Minibinder substitutions against a DUF86 domain-containing protein

The target is a DUF86 domain-containing protein from Candidatus Woesearchaeota.

Target sequence: MKDSLEKANDELKRVDHLIYVSLKYTRTCDIFKSILERMISSIEFMLDALLINLQEQNKIEEIPQQPIAKSNIAKEHYDDEVIREMAGLLVRLRQINRAPFERAREFRRHVTMTVKLESEIIEINIDNITEYYKKIKDYYAYVNKMFGEEE

Starting binder sequence: NRERRALAREIARLQRAILALRKRLGRGDDHGLFASQAKAYNSGRVSIAYMEDYVVVLRRVVERLRAQ

Here is the predicted structure of the unmutated complex.
């Protein structure tokens, strides 16, 4: 589980660079897609850590490969609002990442990825993708603290 | 070192390709678009891993523009 948390942190460090360095110079929806992919991966690694912990406690036998199944197991066994929120965000980010989108104002400060979900339209921009990143960093800190509190 | 210089060369190549493709597509004057970024990468302040991530993105942009 410690290795999975290290992988989650590594993905978040790559998101940080994509946001604070790469976006400054290449303001495209392609960067937004890369950020989304890394954020999703980070949450999945955090879920892996949570599920490995359950396996080590003999509360589950196998860790599923499907991300949604990982989310469901974590919500069921931890009964924790932060973990529930994180699992919900994973589902939402996966929906955003898979949905059709339109590009606007690329190579400009107000670059926008307009995502067409089934029941809503979402605009992704530099400000709100940064807010998603910060929330996921908070989830990482929370999960990391759960496993490091024994000291 | 060799790896960093190769990545910087690839980044410059991809950036030039993006500028050429955008000009061919009539998408405006991008004068100076990448100038400050080249300065940052040439200074050695960016890790090799992050340069690799940026190359992946630049390749996606080039592929998309070529398809237009």
């Amino acid at each position: 589980m410690k290795d999975s948390l290290e992988k989650a942190n590594d993905e978040l460090k790559r998101v940080d660079h994509l946001i604070y360095v790469s976006l400054k110079y290449t303001r495209t929806c392609d960067i937004f897609k890369s950020i989304l992919e890394r954020m999703i991966s980070s949450i999945e690694f955090m879920l892996d850590a949570l599920l490995i912990n359950l396996q080590e406690q003999n509360k589950i036998e196998e860790i599923p490969q499907q991300p949604i199944a990982k989310s469901n197991i974590a919500k069921e066994h931890y009964d924790d609002e932060v973990i529930r929120e994180m699992a919900g965000l994973l589902v939402r980010l996966r929906q955003i990442n898979r949905a059709p989108f339109e590009r606007a104002r690329e190579f400009r400060r107000h670059v926008t990825m307009t995502v067409k979900l089934e029941s809503e339209i979402i605009e992704i921009n530099i400000d709100n993708i940064t807010e998603y990143y910060k929330k996921i960093k908070d989830y990482y800190a929370y999960v990391n603290k759960m496993f490091g509190e024994e000291e | 070192n060799r790896e960093r210089r190769a990545l910087a060369r690839e980044i410059a190549r991809l950036q030039r390709a993006i500028l050429a493709l955008r000009k061919r597509l009539g998408r405006g004057d991008d004068h100076g678009l990448f100038a400050s970024q080249a300065k940052a990468y040439n200074s050695g302040r960016v890790s090799i891993a992050y340069m690799e991530d940026y190359v992946v993105v630049l390749r996606r942009v080039v592929e998309r523009l070529r398809a237009q």

All structures and binding changes described here are computational predictions, not experimental observations.

1. With F34→E and R64→K in the starting binder, predicted binding is greatly reduced. Binder F34 only grazes target Y25 and T26, while R64, in helix 3, forms salt bridges with target D30 and E106. The mutant has no reliable pose, so the cost cannot be assigned to either substitution.

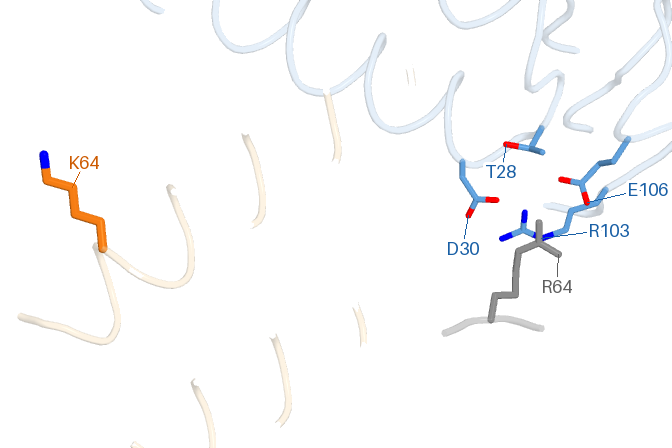
R64→K laid onto the baseline pose near target D30, R103 and E106, with the old side chain gray, the new one orange and target residues blue. Throughout, dashed lines are the polar contacts of just the one model drawn; a bond that most other predictions lack is treated as absent in the text.

2. The L33→I, V61→H mutant is far less likely to bind, by the model. In the baseline, L33 in helix 2 rests against target F107, and V61 against target D30. Changed side-chain shapes may disturb either fit, but the mutant's placement is too uncertain to tell.

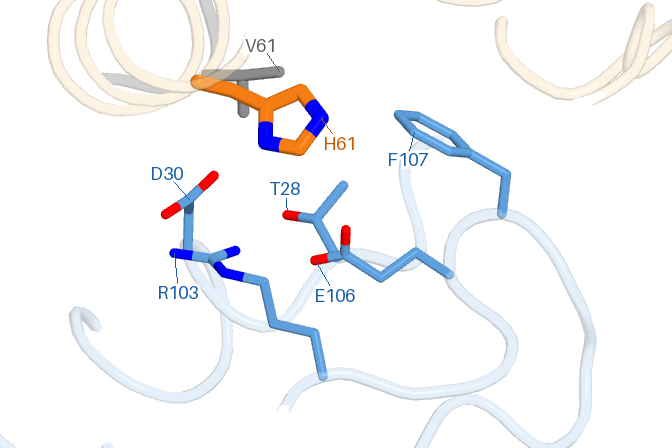
V61→H near target T28, D30 and R103.

3. Y54→H and V57→I leave predicted binding essentially unchanged. H54 hydrogen-bonds to target S22 where tyrosine bonded to T26, and I57 adds target S34 to its packing on D30 and I31. Binder R60 loses its bonds to target S34 and E37, perhaps offsetting the gains. The starting design remains the baseline.

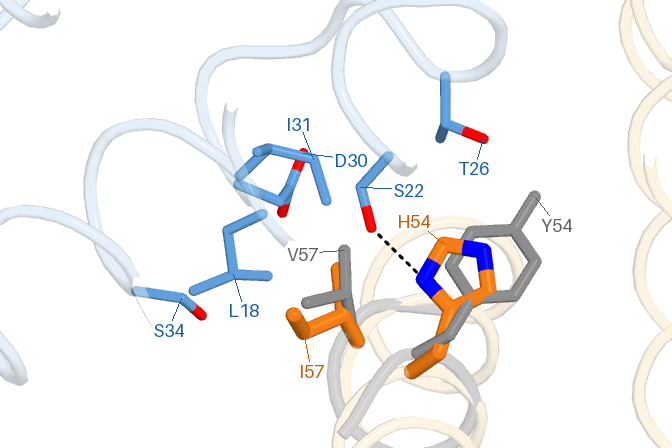
Y54→H and V57→I with target S22, T26, D30, I31 and S34.

4. With R60→W and V61→W, predicted affinity falls sharply. Tryptophan cannot reproduce R60's salt bridge to target E37, and it is much larger than the valine lying against target D30. Crowding is plausible, though no dependable pose confirms it.

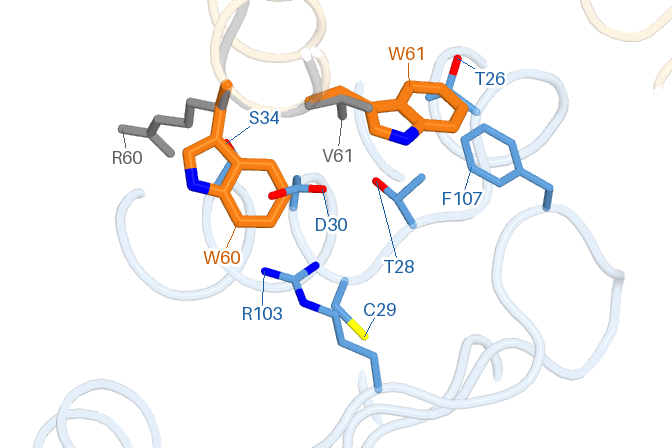
R60→W and V61→W laid onto the baseline pose near target T28, D30 and S34.

5. Q37→W with V57→L reduces predicted binding. Binder Q37 lies against target Y25, and V57 against target D30 and I31. Both replacements are bulkier and may fit poorly, but the model cannot place the mutant with confidence.

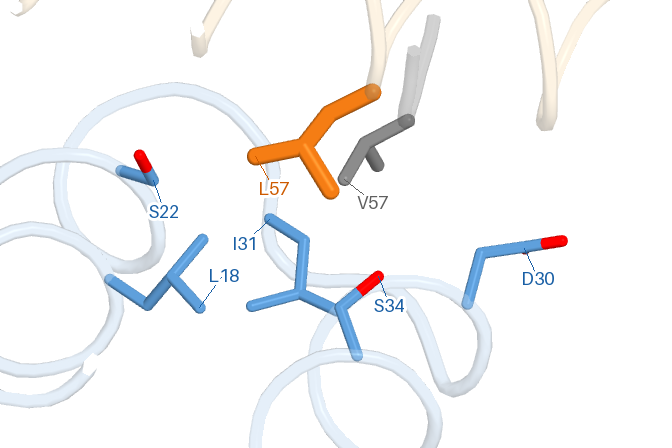
V57→L near target D30, I31 and S34.

6. Q37→I and L58→F make the binder less likely to bind, by the model. The first puts a branched side chain beside target Y25, and the second a ring where leucine just brushes target T26. No clear pose emerges to explain the loss.

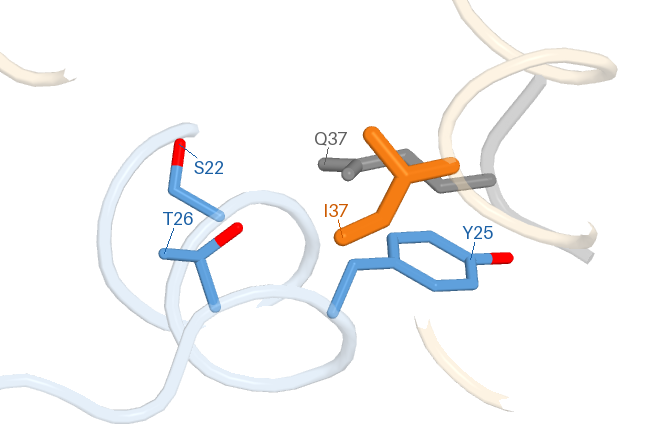
Q37→I near target S22, Y25 and T26.

7. With D30→P and F34→L, predicted binding is improved. The binder's loop aspartate has no lasting target contact, whereas P30 packs against target R108. L34 meets target F107 as binder L33 lets go of it. Further along helix 2, A40 reaches target Y25, and Y41 touches target V21 and hydrogen-bonds to S22, suggesting a better-seated helix. This mutant becomes the baseline.

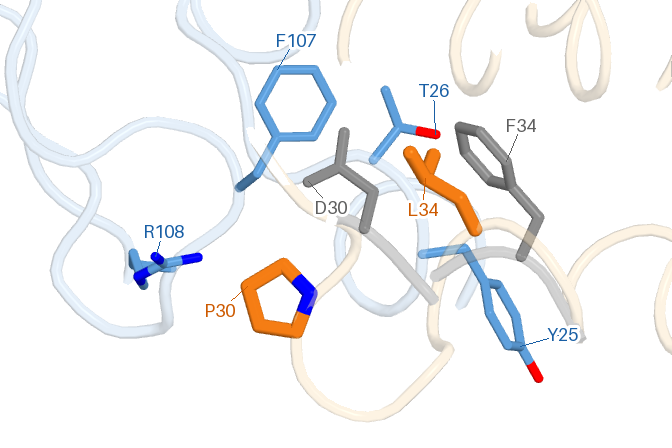
D30→P and F34→L with target Y25, T26, F107 and R108.

8. Predicted binding is about the same after I18→M and Y50→E. M18, in helix 1, keeps isoleucine's contact with target F107. E50 still lies against target R14 and H17, though no longer K13, so an aromatic ring seems dispensable here. Neither substitution is kept.

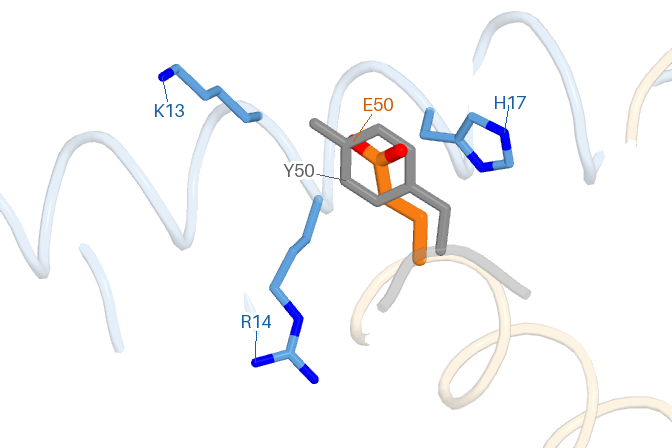
Y50→E with target K13, R14 and H17.

9. For R22→F with P30→D, predicted affinity falls steeply. On paper the charges improve: F22 removes a positive charge near target R108, and binder D30 forms a salt bridge with that arginine. However, binder I18 and L34 both leave target F107, and this nonpolar packing may matter more than the new ion pair.

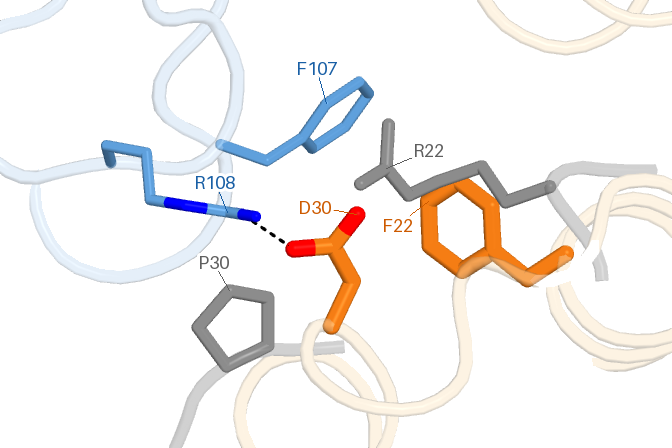
R22→F and P30→D with target F107 and R108.

10. P30→M and L33→Y greatly reduce predicted binding. M30 contacts target F107 in place of R108, and Y33 packs against target Y25, which leucine only skims. Binder L34 loses target F107 and A40 loses target Y25, so the larger side chains may displace existing contacts.

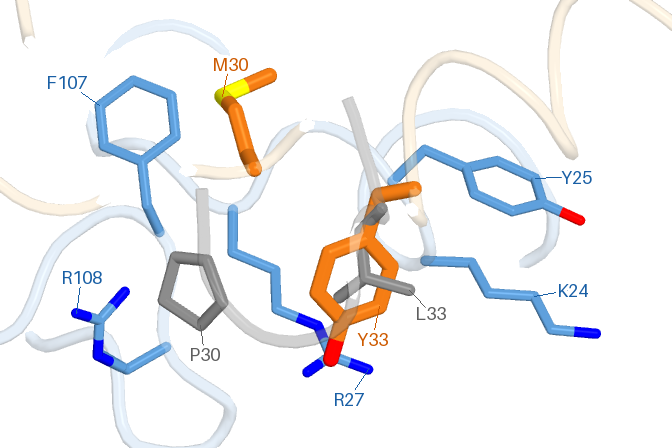
P30→M and L33→Y with target Y25, F107 and R108.

11. The Y41→E, R64→Q mutant is less likely to bind, by the model. Binder Y41 packs against target H17 and V21 and hydrogen-bonds to S22, while E41 makes no consistent contact. Q64 stays against target R103 but gives up the salt bridges to D30 and E106. Either loss could contribute.

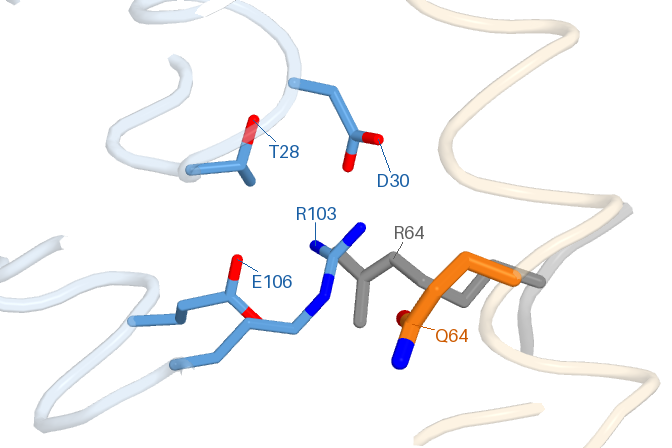
R64→Q with target D30, R103 and E106.

12. With D53→G and V61→A, predicted binding is severely reduced. Glycine removes the binder's salt bridges to target R14 and R38 and may loosen helix 3, while alanine offers target D30 less surface. These explanations are tentative because the mutant finds no convincing pose.

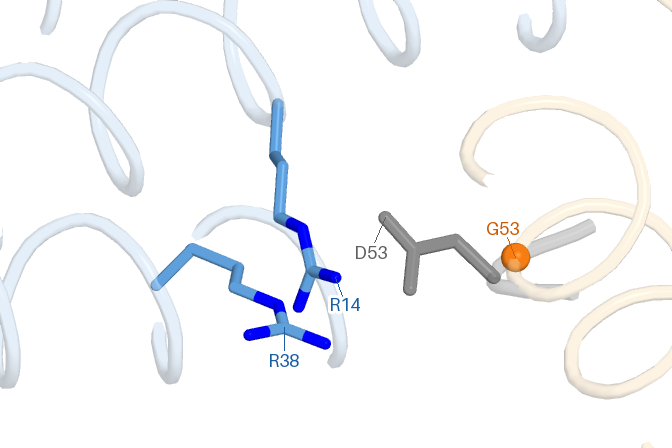
D53→G laid onto the baseline pose near target R14 and R38.

13. L33→K and D53→Y bring a large fall in predicted affinity. Lysine puts a positive charge near target K24 and R27, and tyrosine replaces the acid paired with target R14 and R38. Repulsion or crowding may be responsible, but the pose is too uncertain to judge.

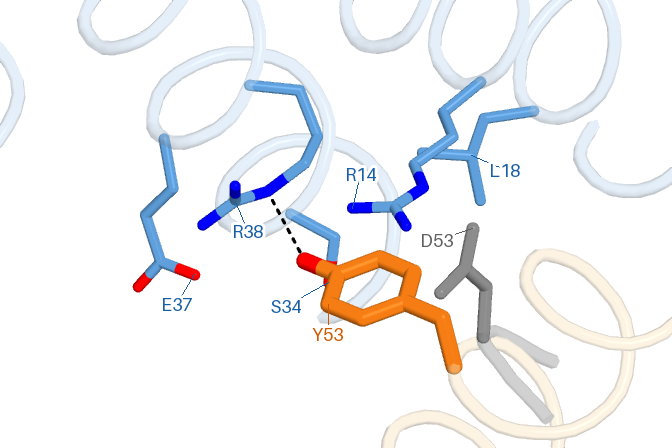
D53→Y near target R14, L18 and R38.

14. With Q37→A and A49→I, predicted binding is greatly improved. A37 gives up glutamine's hydrogen bond to target T26 but stays against Y25, which binder S36 now also touches. I49 packs against target R14, which alanine hardly reaches, while binder L34 loses target F107. A small residue may let helix 2 sit closer as isoleucine covers the arginine's nonpolar stem, though their effects cannot be separated. Both enter the baseline.

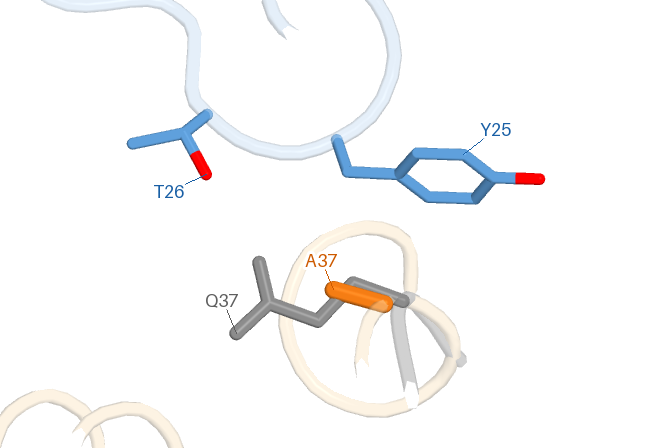
Q37→A with target Y25 and T26.

15. The Y41→M, I49→Y mutant is much less likely to bind, by the model. M41 retains packing on target H17 and V21 but cannot replace tyrosine's hydrogen bonds to H17 and S22. Y49, despite its size, scarcely meets target R14. Both positions appear to need a particular fit.

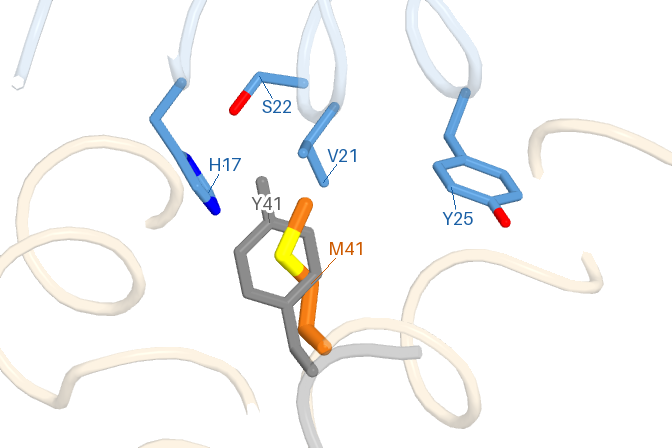
Y41→M with target H17, V21 and S22.

16. Predicted affinity falls markedly with Y41→L and Y54→L. L41 has no persistent target contact, and L54 only brushes target S22 and T26, losing the hydrogen bond to T26. Binder L58 now reaches that threonine, but leucines seem poor replacements for rings that both pack and hydrogen-bond.

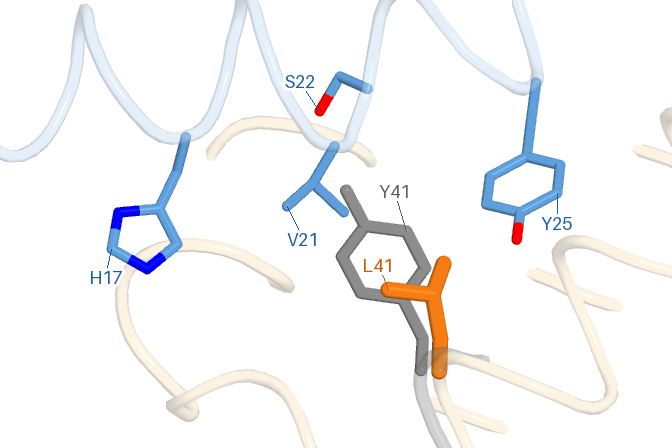
Y41→L near target H17, V21 and S22.

17. After D53→M and R64→K, predicted binding is roughly unchanged. M53 trades salt bridges with target R14 and R38 for packing against R14, H17 and L18, suggesting that a flexible nonpolar chain can compensate for the charge. K64 keeps the salt bridge to target E106 but loses that to D30. The baseline stays as it is.

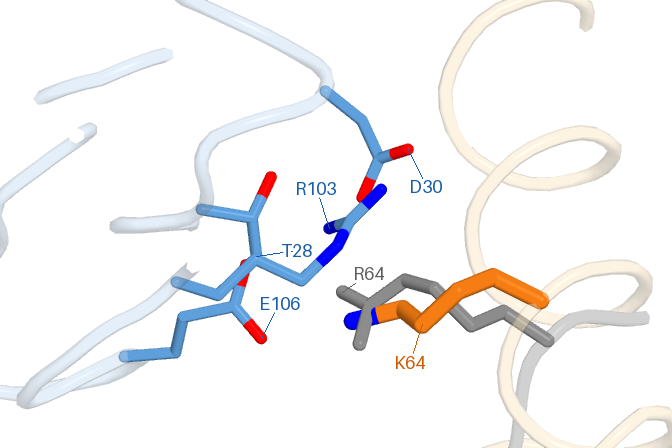
R64→K with target D30, R103 and E106.

18. I49→V with R64→V strongly reduces predicted binding. V49 has less reach toward target R14, and V64 can form no polar bond with target D30 or E106. Valine also suits helices less well than arginine. With no trustworthy pose, the cause stays open.

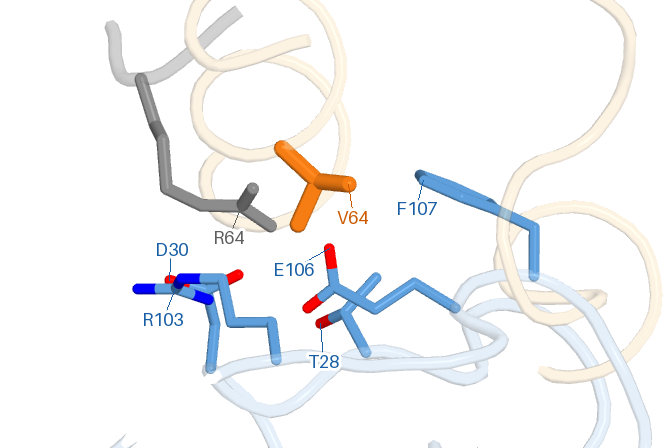
R64→V laid onto the baseline pose near target D30, R103 and E106.

19. With Y50→H and R64→S, predicted affinity rises. H50 keeps contact with target H17 but leaves K13 and R14. S64 replaces the salt bridges with a hydrogen bond to target D30 and removes a positive charge beside target R103. Binder P30, L33 and L34 gain contact with target F107, while I18 loses it. Less repulsion and better packing may together explain the gain, and both substitutions are kept.

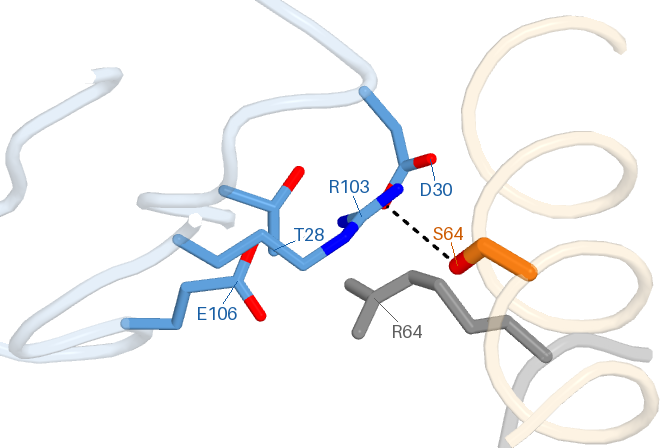
R64→S with target D30, R103 and E106.

Mutant 19 is the best design overall, carrying D30→P, F34→L, Q37→A, A49→I, Y50→H and R64→S. Its modelled interface is confident, and its predicted binding is greatly improved over the start.

Final binder sequence: NRERRALAREIARLQRAILALRKRLGRGDPHGLLASAAKAYNSGRVSIIHMEDYVVVLRRVVESLRAQ

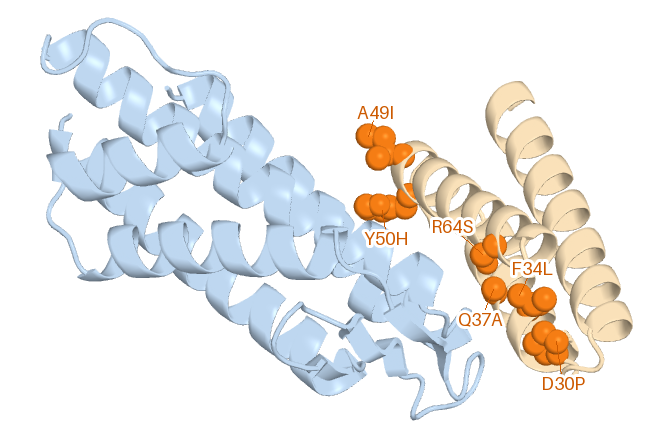
The final complex, with the target pale blue, the binder pale orange and side chains that differ from the start as orange spheres.

Because every mutant pairs two substitutions, preferences at single positions are inferences. The predictions favor surrounding target F107 with binder P30, L33, L34 and the stem of R22, and meeting target Y25 with small residues at 36, 37 and 40. They favor tyrosine at 41 for packing and hydrogen bonds around target H17 and S22, and a hydrogen-bonding ring at 54 beside target T26.

Along the rest of helix 3, they favor isoleucine at 49 against target R14, with histidine at 50 against H17. Aspartate at 53 pairs with target R14 and R38, although methionine appears tolerated. Valines at 57 and 61 fit against target I31 and T28/D30, respectively, R60 pairs with target E37, and a small polar residue at 64 serves target D30 without salt bridges.

The predictions argue against larger side chains at 37, tryptophans at 60 and 61, glycine or tyrosine at 53, and replacing L33, Y41 or V61. They also disfavor gaining a salt bridge at the expense of packing around target F107.